The target was DhaM from Listeria innocua serovar 6a, the phosphoryl donor subunit of PEP-dependent dihydroxyacetone kinase 2. The site considered here was a largely helical surface bearing both nonpolar and charged side chains.

Target sequence: MISIVLVSHSQKITEGLQEMIVEMVGDTVHIISSGGTGDGRLGTNALMIADNIATCTNSEHIYIFCDIGSAILSAETALELLDTELLEKTTIIDAPLVEGAFTAAVQSLVNPSKEAILQELTNVH

The binder was a nanobody, with three variable loops (CDR1 to CDR3) on a supporting framework.

Starting sequence: QLQLVESGGGLVQPGGSLRLSCEASGFSLRGRYTGWYRQAPGKQRELVAFIFIDGRTIYADSVKGRFTISRDNAKNTVYLQMNSLRPEDTAIYYCATVYLTLDEGKLFPRYWGKGTPVTVSS

The two are predicted to dock like this:
């Protein structure tokens, strides 16, 4: 089982993307919407991102996808808040939010290993 | 009304070929993620082949090199070419698609077709 954490300045974007991915891959992949500030405003919230990652204790690996550069900075800040065990199994992926997250989710249905997922992500532009 | 119609299934000998079709009605497959799934008796539905908006494809290991997914936008149809069929490929095959545009703020749920049965027996 893997987890995919979606980060954007917009909660609506990450909620919509979560819904679309689950429709195609089912609920065997844990998709977490972590966009917005948590209070309905546009922005990011590193504490919220870290709290959401902390719910993924049963995942073999946790993949974070971000839509733009300042969302990446917030995700990086969230990593600094994690304990060592979670940090070691969490990776921020350098790939487009939508295409990257879909690719990781679909790839995990056929081979959920970190090596297979990262290899397939190298094909995403 | 919106639907997906699978066709092209049937009874075939091991080593044979079939081409499955997934035709959409009431909406366009252009620019959509589409997958072929199968469900054998007593088993969970599993992904067989997937085609992304940019044309990249992912296949289950059990079908790599034997199956090919493709899309024909002019016919609003996604195909699954199945070669070198084996008894293990016996299943009902379904197509599904996801609407990935936020145009007008609409997201459509995945639409399952009725399925098309494939039987591979010696």

Nothing was tested at the bench, and all structures and effects on binding were computed predictions. Each round mutated the baseline, the best design so far. Numbering ran sequentially along each chain, without an antibody scheme.

## Round 1: positions 33, 56 and 100

Mutating tyrosine 33 to glutamate, arginine 56 to glutamine and leucine 100 to lysine, one in each loop, gave a design inferior by the score. Neither it nor the starting nanobody could be placed reliably on the target, so contacts offered no explanation.

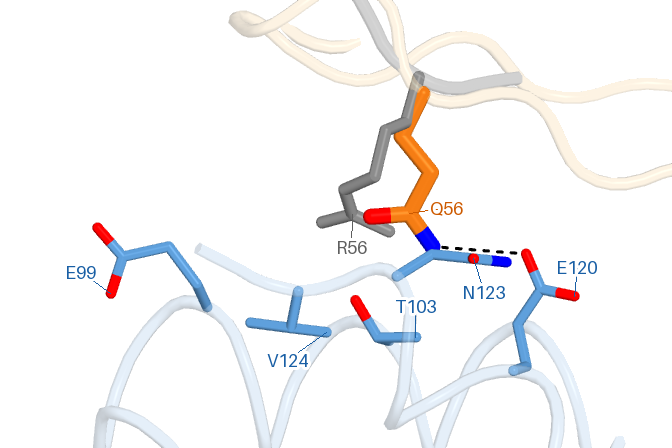
Arginine 56 to glutamine (old side chain gray, new orange), with target Glu99, Thr103, Glu120 and Asn123 in blue. Dashes in these pictures mark polar contacts in a single prediction; a bond that most other predictions lack is treated as absent in the text.

## Round 2: positions 52 and 107

Phenylalanine 52 to glutamine in CDR2, with leucine 107 to tyrosine in CDR3, was inferior by the score. Both mutations added polar groups, but the binding geometry remained uncertain.

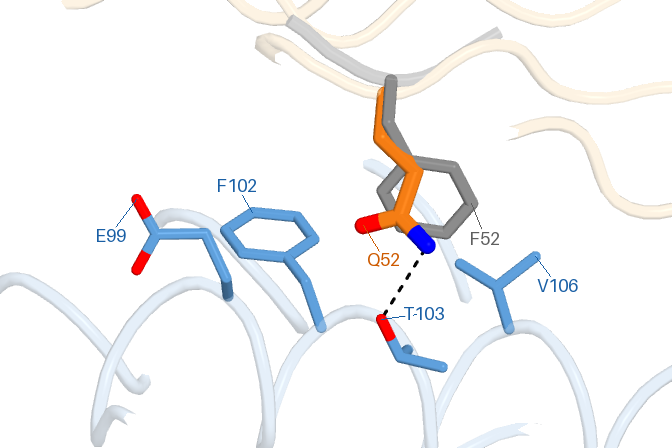
Phenylalanine 52 to glutamine, with target Phe102, Thr103 and Val106.

## Round 3: positions 50 and 56

Two CDR2 mutations, phenylalanine 50 to methionine and arginine 56 to leucine, proved inferior by the score. The loop gave up a ring and a positive charge, and no dependable complex emerged.

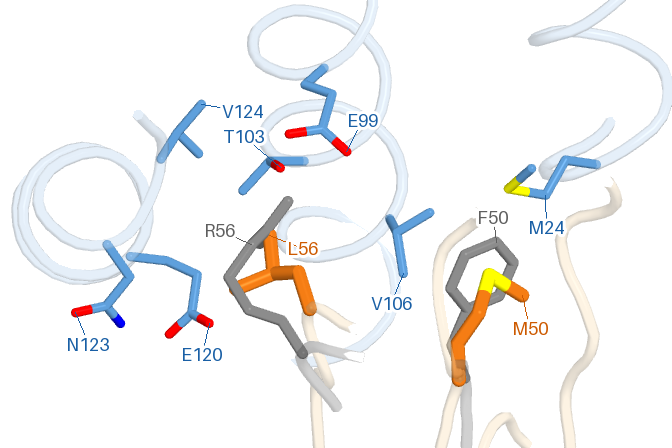
Phenylalanine 50 to methionine and arginine 56 to leucine, with target Met24, Val106 and Glu120.

## Round 4: positions 35 and 52

Glycine 35 to tyrosine accompanied phenylalanine 52 to serine, and by the score the pair was inferior. CDR1 gained an aromatic ring while CDR2 lost one, leaving the nanobody's placement unresolved.

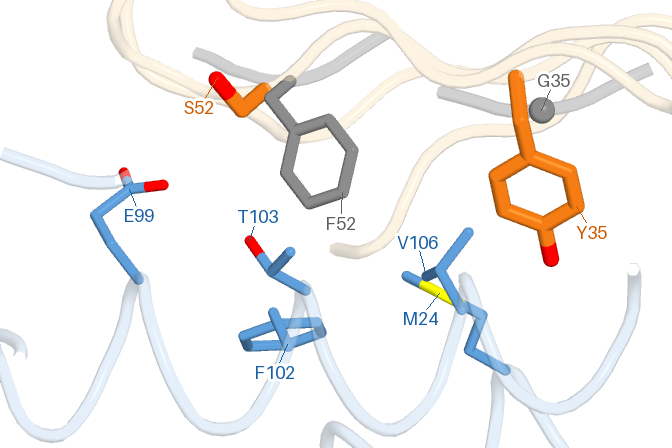
Glycine 35 to tyrosine and phenylalanine 52 to serine, with target Met24, Phe102 and Thr103.

## Round 5: positions 33, 58 and 98

Tyrosine 33 to leucine, isoleucine 58 to histidine and valine 98 to arginine altered all three loops. The result was inferior by the score, with no trustworthy contacts to interpret. The starting design remained the baseline.

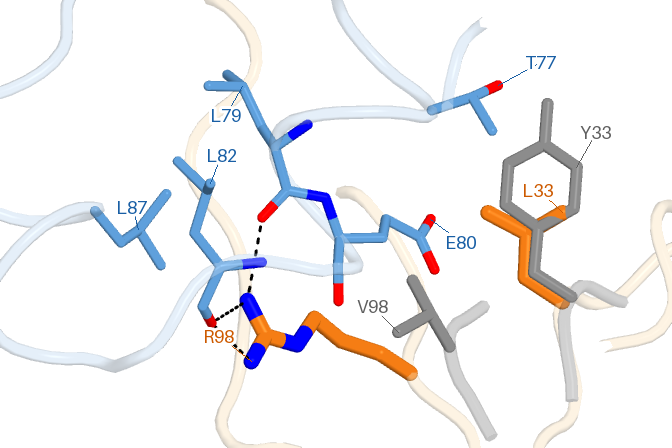
Valine 98 to arginine and tyrosine 33 to leucine, with target Leu79, Glu80 and Leu82, the old binder overlaid on the new pose.

## Round 6: positions 99, 109 and 110

In CDR3, tyrosine 99 to serine, proline 109 to asparagine and arginine 110 to leucine were together far superior by the score and became the baseline. The nanobody now had a credible placement, with its Leu110 against target Glu23 and Met24. Its Ser99 and Asn109 made no lasting contact, although removing a bulky ring and a rigid proline may have let the loop settle. No single mutation could be credited.

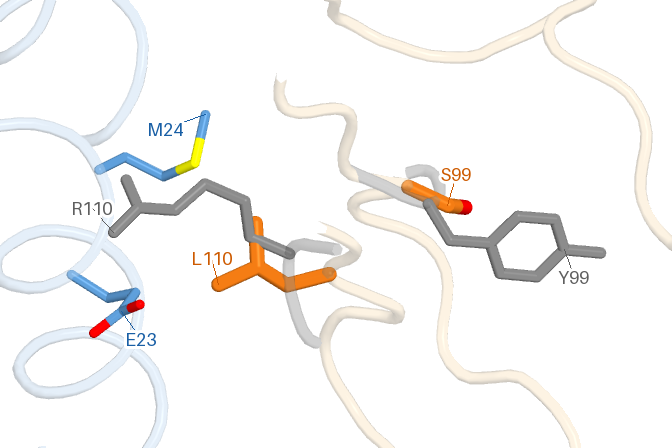
Arginine 110 to leucine and tyrosine 99 to serine, with target Glu23 and Met24, the old binder overlaid on the new pose.

## Round 7: positions 109 and 110

Asparagine 109 to serine with leucine 110 to glutamate was inferior by the score. Where leucine had rested against target Glu23 and Met24, glutamate only grazed Met20 and Glu23, plausibly because the two carboxylates repelled. Binder Phe108 also lost target Val98.

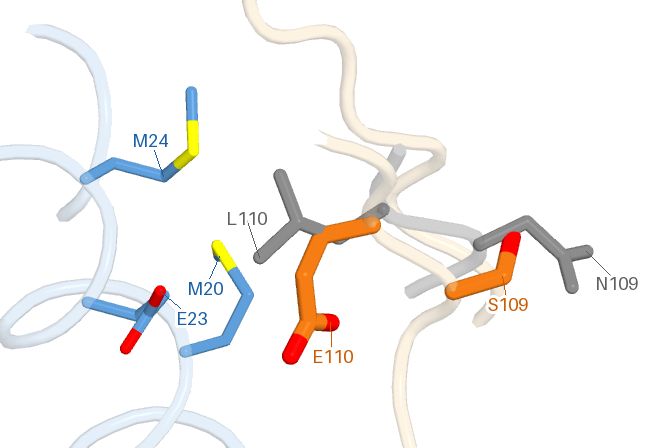
Leucine 110 to glutamate and asparagine 109 to serine, with target Met20, Glu23 and Met24.

## Round 8: positions 52 and 100

Phenylalanine 52 to serine and leucine 100 to isoleucine left the design far inferior by the score. The small serine lost the ring's contact with target Thr103, while isoleucine, branched nearer the backbone, kept target Val98, Glu99 and Phe102 but missed Met20. Reduced nonpolar packing probably outweighed the contacts gained elsewhere.

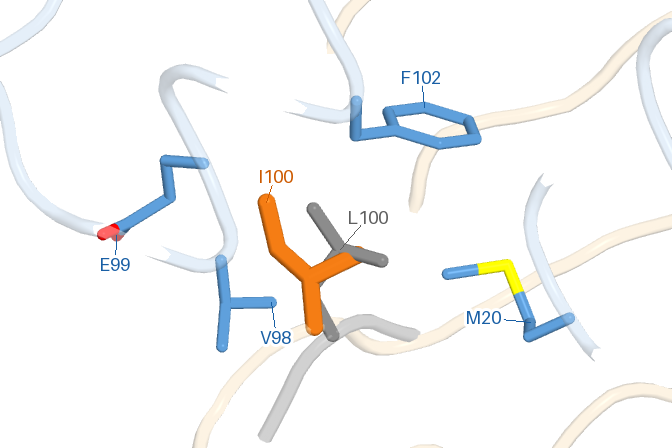
Leucine 100 to isoleucine, with target Met20, Val98, Glu99 and Phe102.

## Round 9: positions 50 and 54

Phenylalanine 50 to tyrosine and aspartate 54 to serine, both in CDR2, were far inferior by the score. The ring retained target Met24 and Phe102 but lost Val106, while binder residue 54 stayed marginal. A hydroxyl may have been costly to bury in this nonpolar patch, and a new salt bridge from binder Arg56 to target Glu99 did not compensate.

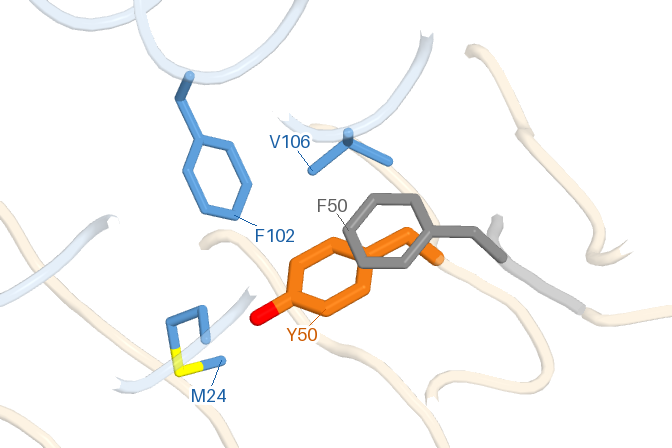
Phenylalanine 50 to tyrosine, with target Met24, Phe102 and Val106.

## Round 10: positions 56 and 110

Combining arginine 56 to tyrosine with leucine 110 to asparagine produced a far inferior design by the score. Binder Arg56 had formed a salt bridge with target Glu120 and touched Asn123, whereas neutral tyrosine merely lay against Glu120. Binder Asn110 kept leucine's partners and added a hydrogen bond to target Glu23, so the lost salt bridge seemed the likelier cause, though packing elsewhere also changed.

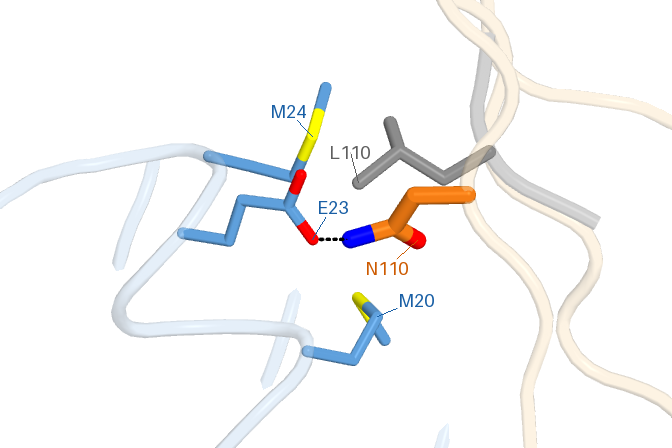
Leucine 110 to asparagine, with target Met20, Glu23 and Met24.

## Round 11: positions 109 and 110

Asparagine 109 to serine with leucine 110 to serine was slightly superior by the score, and both were carried forward. Binder Ser110 traded leucine's packing for a hydrogen bond to target Glu23, while binder Ser109 had no stable partner. This design differed from that of round 7 only at position 110, suggesting that a neutral hydrogen-bond donor suited the target's acid better than another acid did.

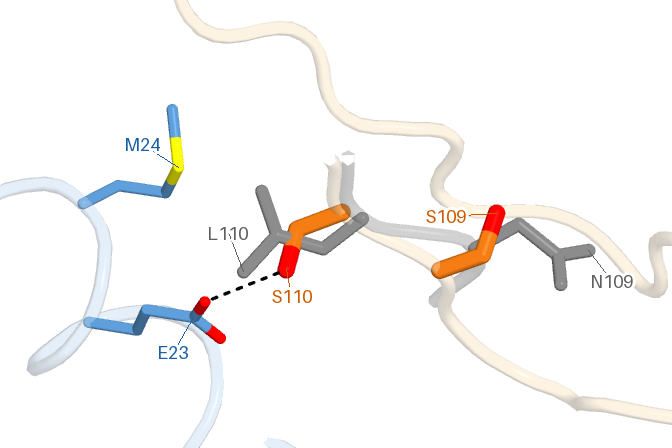
Leucine 110 and asparagine 109 to serine, with target Glu23 and Met24.

## Round 12: positions 53 and 101

Isoleucine 53 to serine in CDR2 and threonine 101 to arginine in CDR3 were narrowly superior by the score and entered the baseline. Neither position engaged the target consistently before or after, so contacts did not explain the gain.

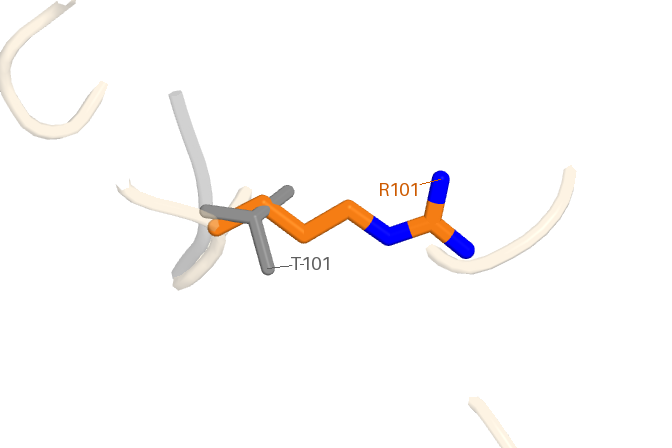
Threonine 101 to arginine, with no target residue close enough to draw.

## Round 13: positions 102 and 106

Leucine 102 to isoleucine and lysine 106 to glutamate were about level with the baseline by the score and were not kept. Neither CDR3 position held a persistent contact. Elsewhere, binder Tyr33 gained target Met20, Val98 and a hydrogen bond to Glu99, while binder Leu100 lost target Val98, Glu99 and Phe102, perhaps an even exchange.

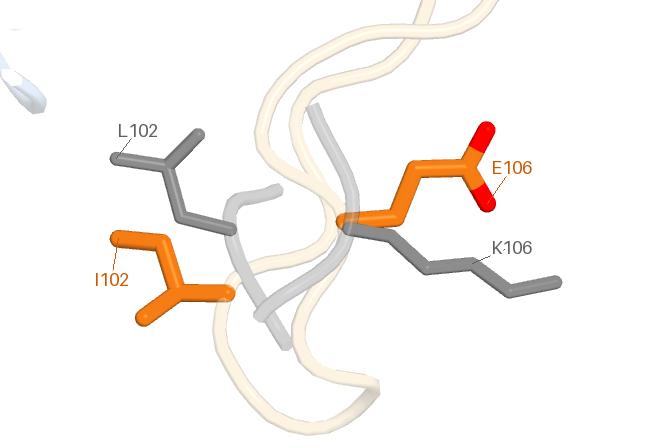
Leucine 102 to isoleucine and lysine 106 to glutamate, the old binder overlaid on the new pose, with no target residue nearby.

## Round 14: positions 33, 96 and 100

Tyrosine 33 to valine, alanine 96 to tryptophan and leucine 100 to aspartate were jointly inferior by the score. Binder Asp100 lost leucine's contacts with target Met20, Val98 and Phe102 and put a negative charge beside Glu99, a likely penalty. Binder Val33 still reached target Phe102, and the tryptophan added a hydrogen bond to target Glu23 without rescuing the design.

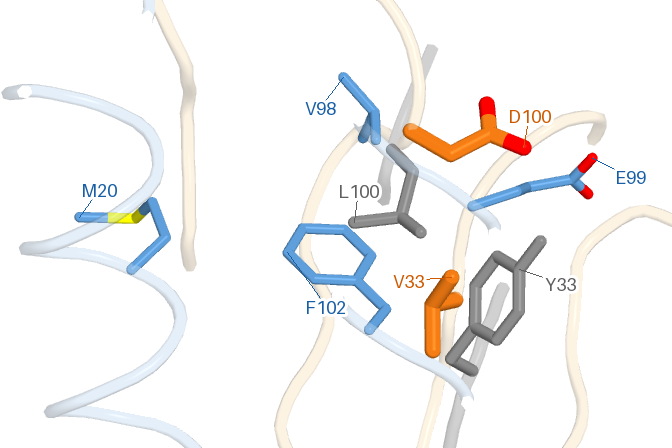
Leucine 100 to aspartate and tyrosine 33 to valine, with target Met20, Val98, Glu99 and Phe102.

## Round 15: positions 102, 103 and 105

Leucine 102 to isoleucine, aspartate 103 to threonine and glycine 105 to glutamate made little difference by the score, and the baseline stood. None of these CDR3 residues touched the target steadily, though framework Trp112 gained a hydrogen bond to target Glu23.

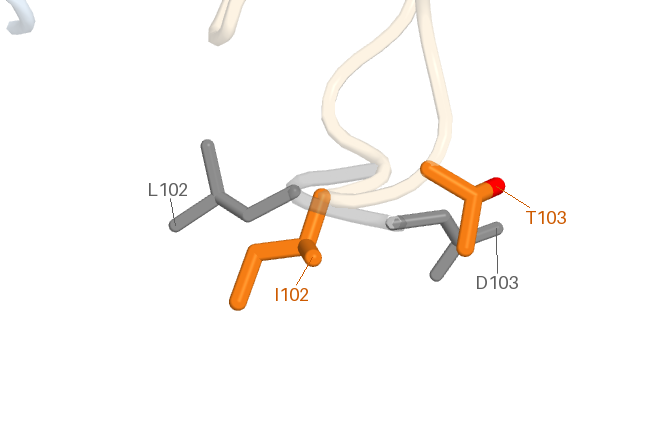
Leucine 102 to isoleucine and aspartate 103 to threonine, with no target residue nearby.

## Round 16: positions 56 and 100

With arginine 56 to leucine and leucine 100 to phenylalanine, the design was far inferior by the score. Binder Leu56 touched target Glu120 and Asn123 but could not preserve the salt bridge. The larger binder Phe100 gained target Leu17 and lost Glu99. Lost charge pairing was a plausible cause, as in round 10, but the ring may have contributed.

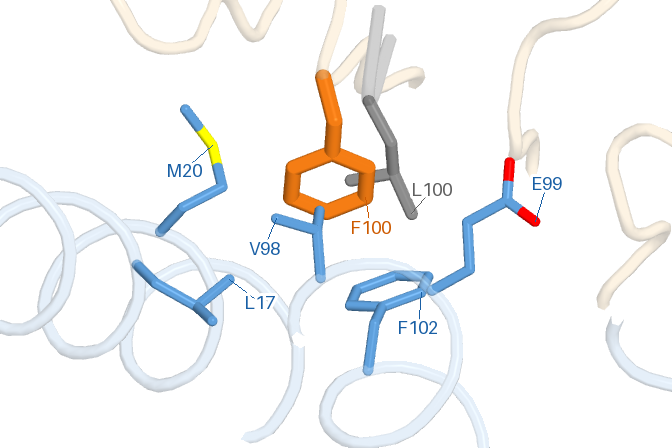
Leucine 100 to phenylalanine, with target Leu17, Met20, Val98 and Phe102.

## Round 17: positions 102 and 110

Leucine 102 to isoleucine with serine 110 to lysine was superior by the score and became the baseline. Lysine replaced serine's hydrogen bond to target Glu23 with a salt bridge and packing. The nanobody shifted, bringing its Ile102 against target Lys12 and Ile13, and its Tyr33 and Leu100 exchanged contacts as in round 13. Because the isoleucine had appeared in two neutral rounds, lysine seemed the likelier contributor, although neither was tested alone.

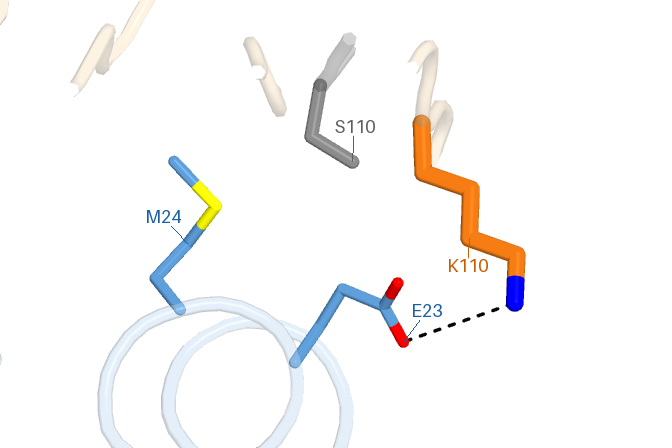
Serine 110 to lysine, with target Glu23 and Met24.

## Round 18: positions 33, 56 and 98

Tyrosine 33 to leucine, arginine 56 to isoleucine and valine 98 to phenylalanine proved far inferior by the score. Binder Leu33 only brushed target Met20 and Phe102, losing tyrosine's broad packing and hydrogen bond to Glu99. Binder Ile56 lost arginine's salt bridge, by now with target Glu99, and its hydrogen bond to Thr103. Binder Phe98 reached target Glu23 instead of Phe102. The loss of both polar links to target Glu99 probably mattered.

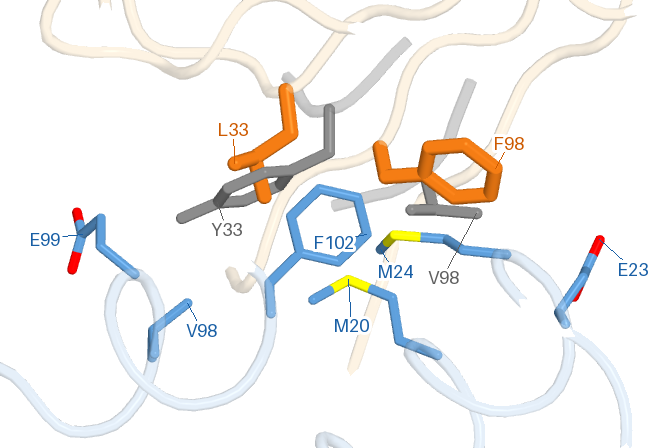
Valine 98 to phenylalanine and tyrosine 33 to leucine, with target Met20, Met24, Glu99 and Phe102.

## What the predictions favored

The best design came from round 17. It was far superior to the start by the score, with a confidently predicted interface, and carried the new residues Ser53, Ser99, Arg101, Ile102, Ser109 and Lys110.

Final sequence: QLQLVESGGGLVQPGGSLRLSCEASGFSLRGRYTGWYRQAPGKQRELVAFIFSDGRTIYADSVKGRFTISRDNAKNTVYLQMNSLRPEDTAIYYCATVSLRIDEGKLFSKYWGKGTPVTVSS

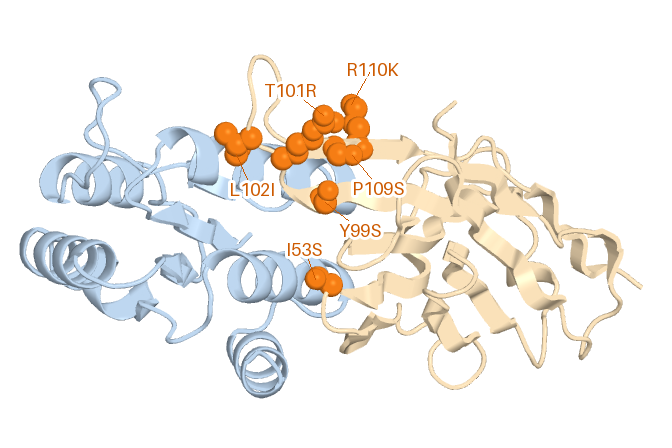
The final complex, target pale blue and binder pale orange, with side chains that differ from the start as orange spheres.

The predictions favored nonpolar cover over target Met20, Met24, Phe102 and Val106, supplied by the binder's aromatic Tyr33, Phe50 and Phe52 and aliphatic Ile58, Val98 and Leu100. They also favored partners for the target's acids: binder Arg56 and the Tyr33 hydroxyl for target Glu99, and binder Lys110, or less so serine, for target Glu23. Positive charge at binder position 110 was not sufficient by itself, since the start had arginine there.

The changes to avoid, all inferred from combined mutations, were acids at binder positions 100 and 110, uncharged replacements for Arg56, more polar residues for Phe50 or Phe52, and loss of the Tyr33 ring. Even nonpolar substitutes for binder Leu100 accompanied poorer predicted binding, suggesting that shape mattered alongside hydrophobicity.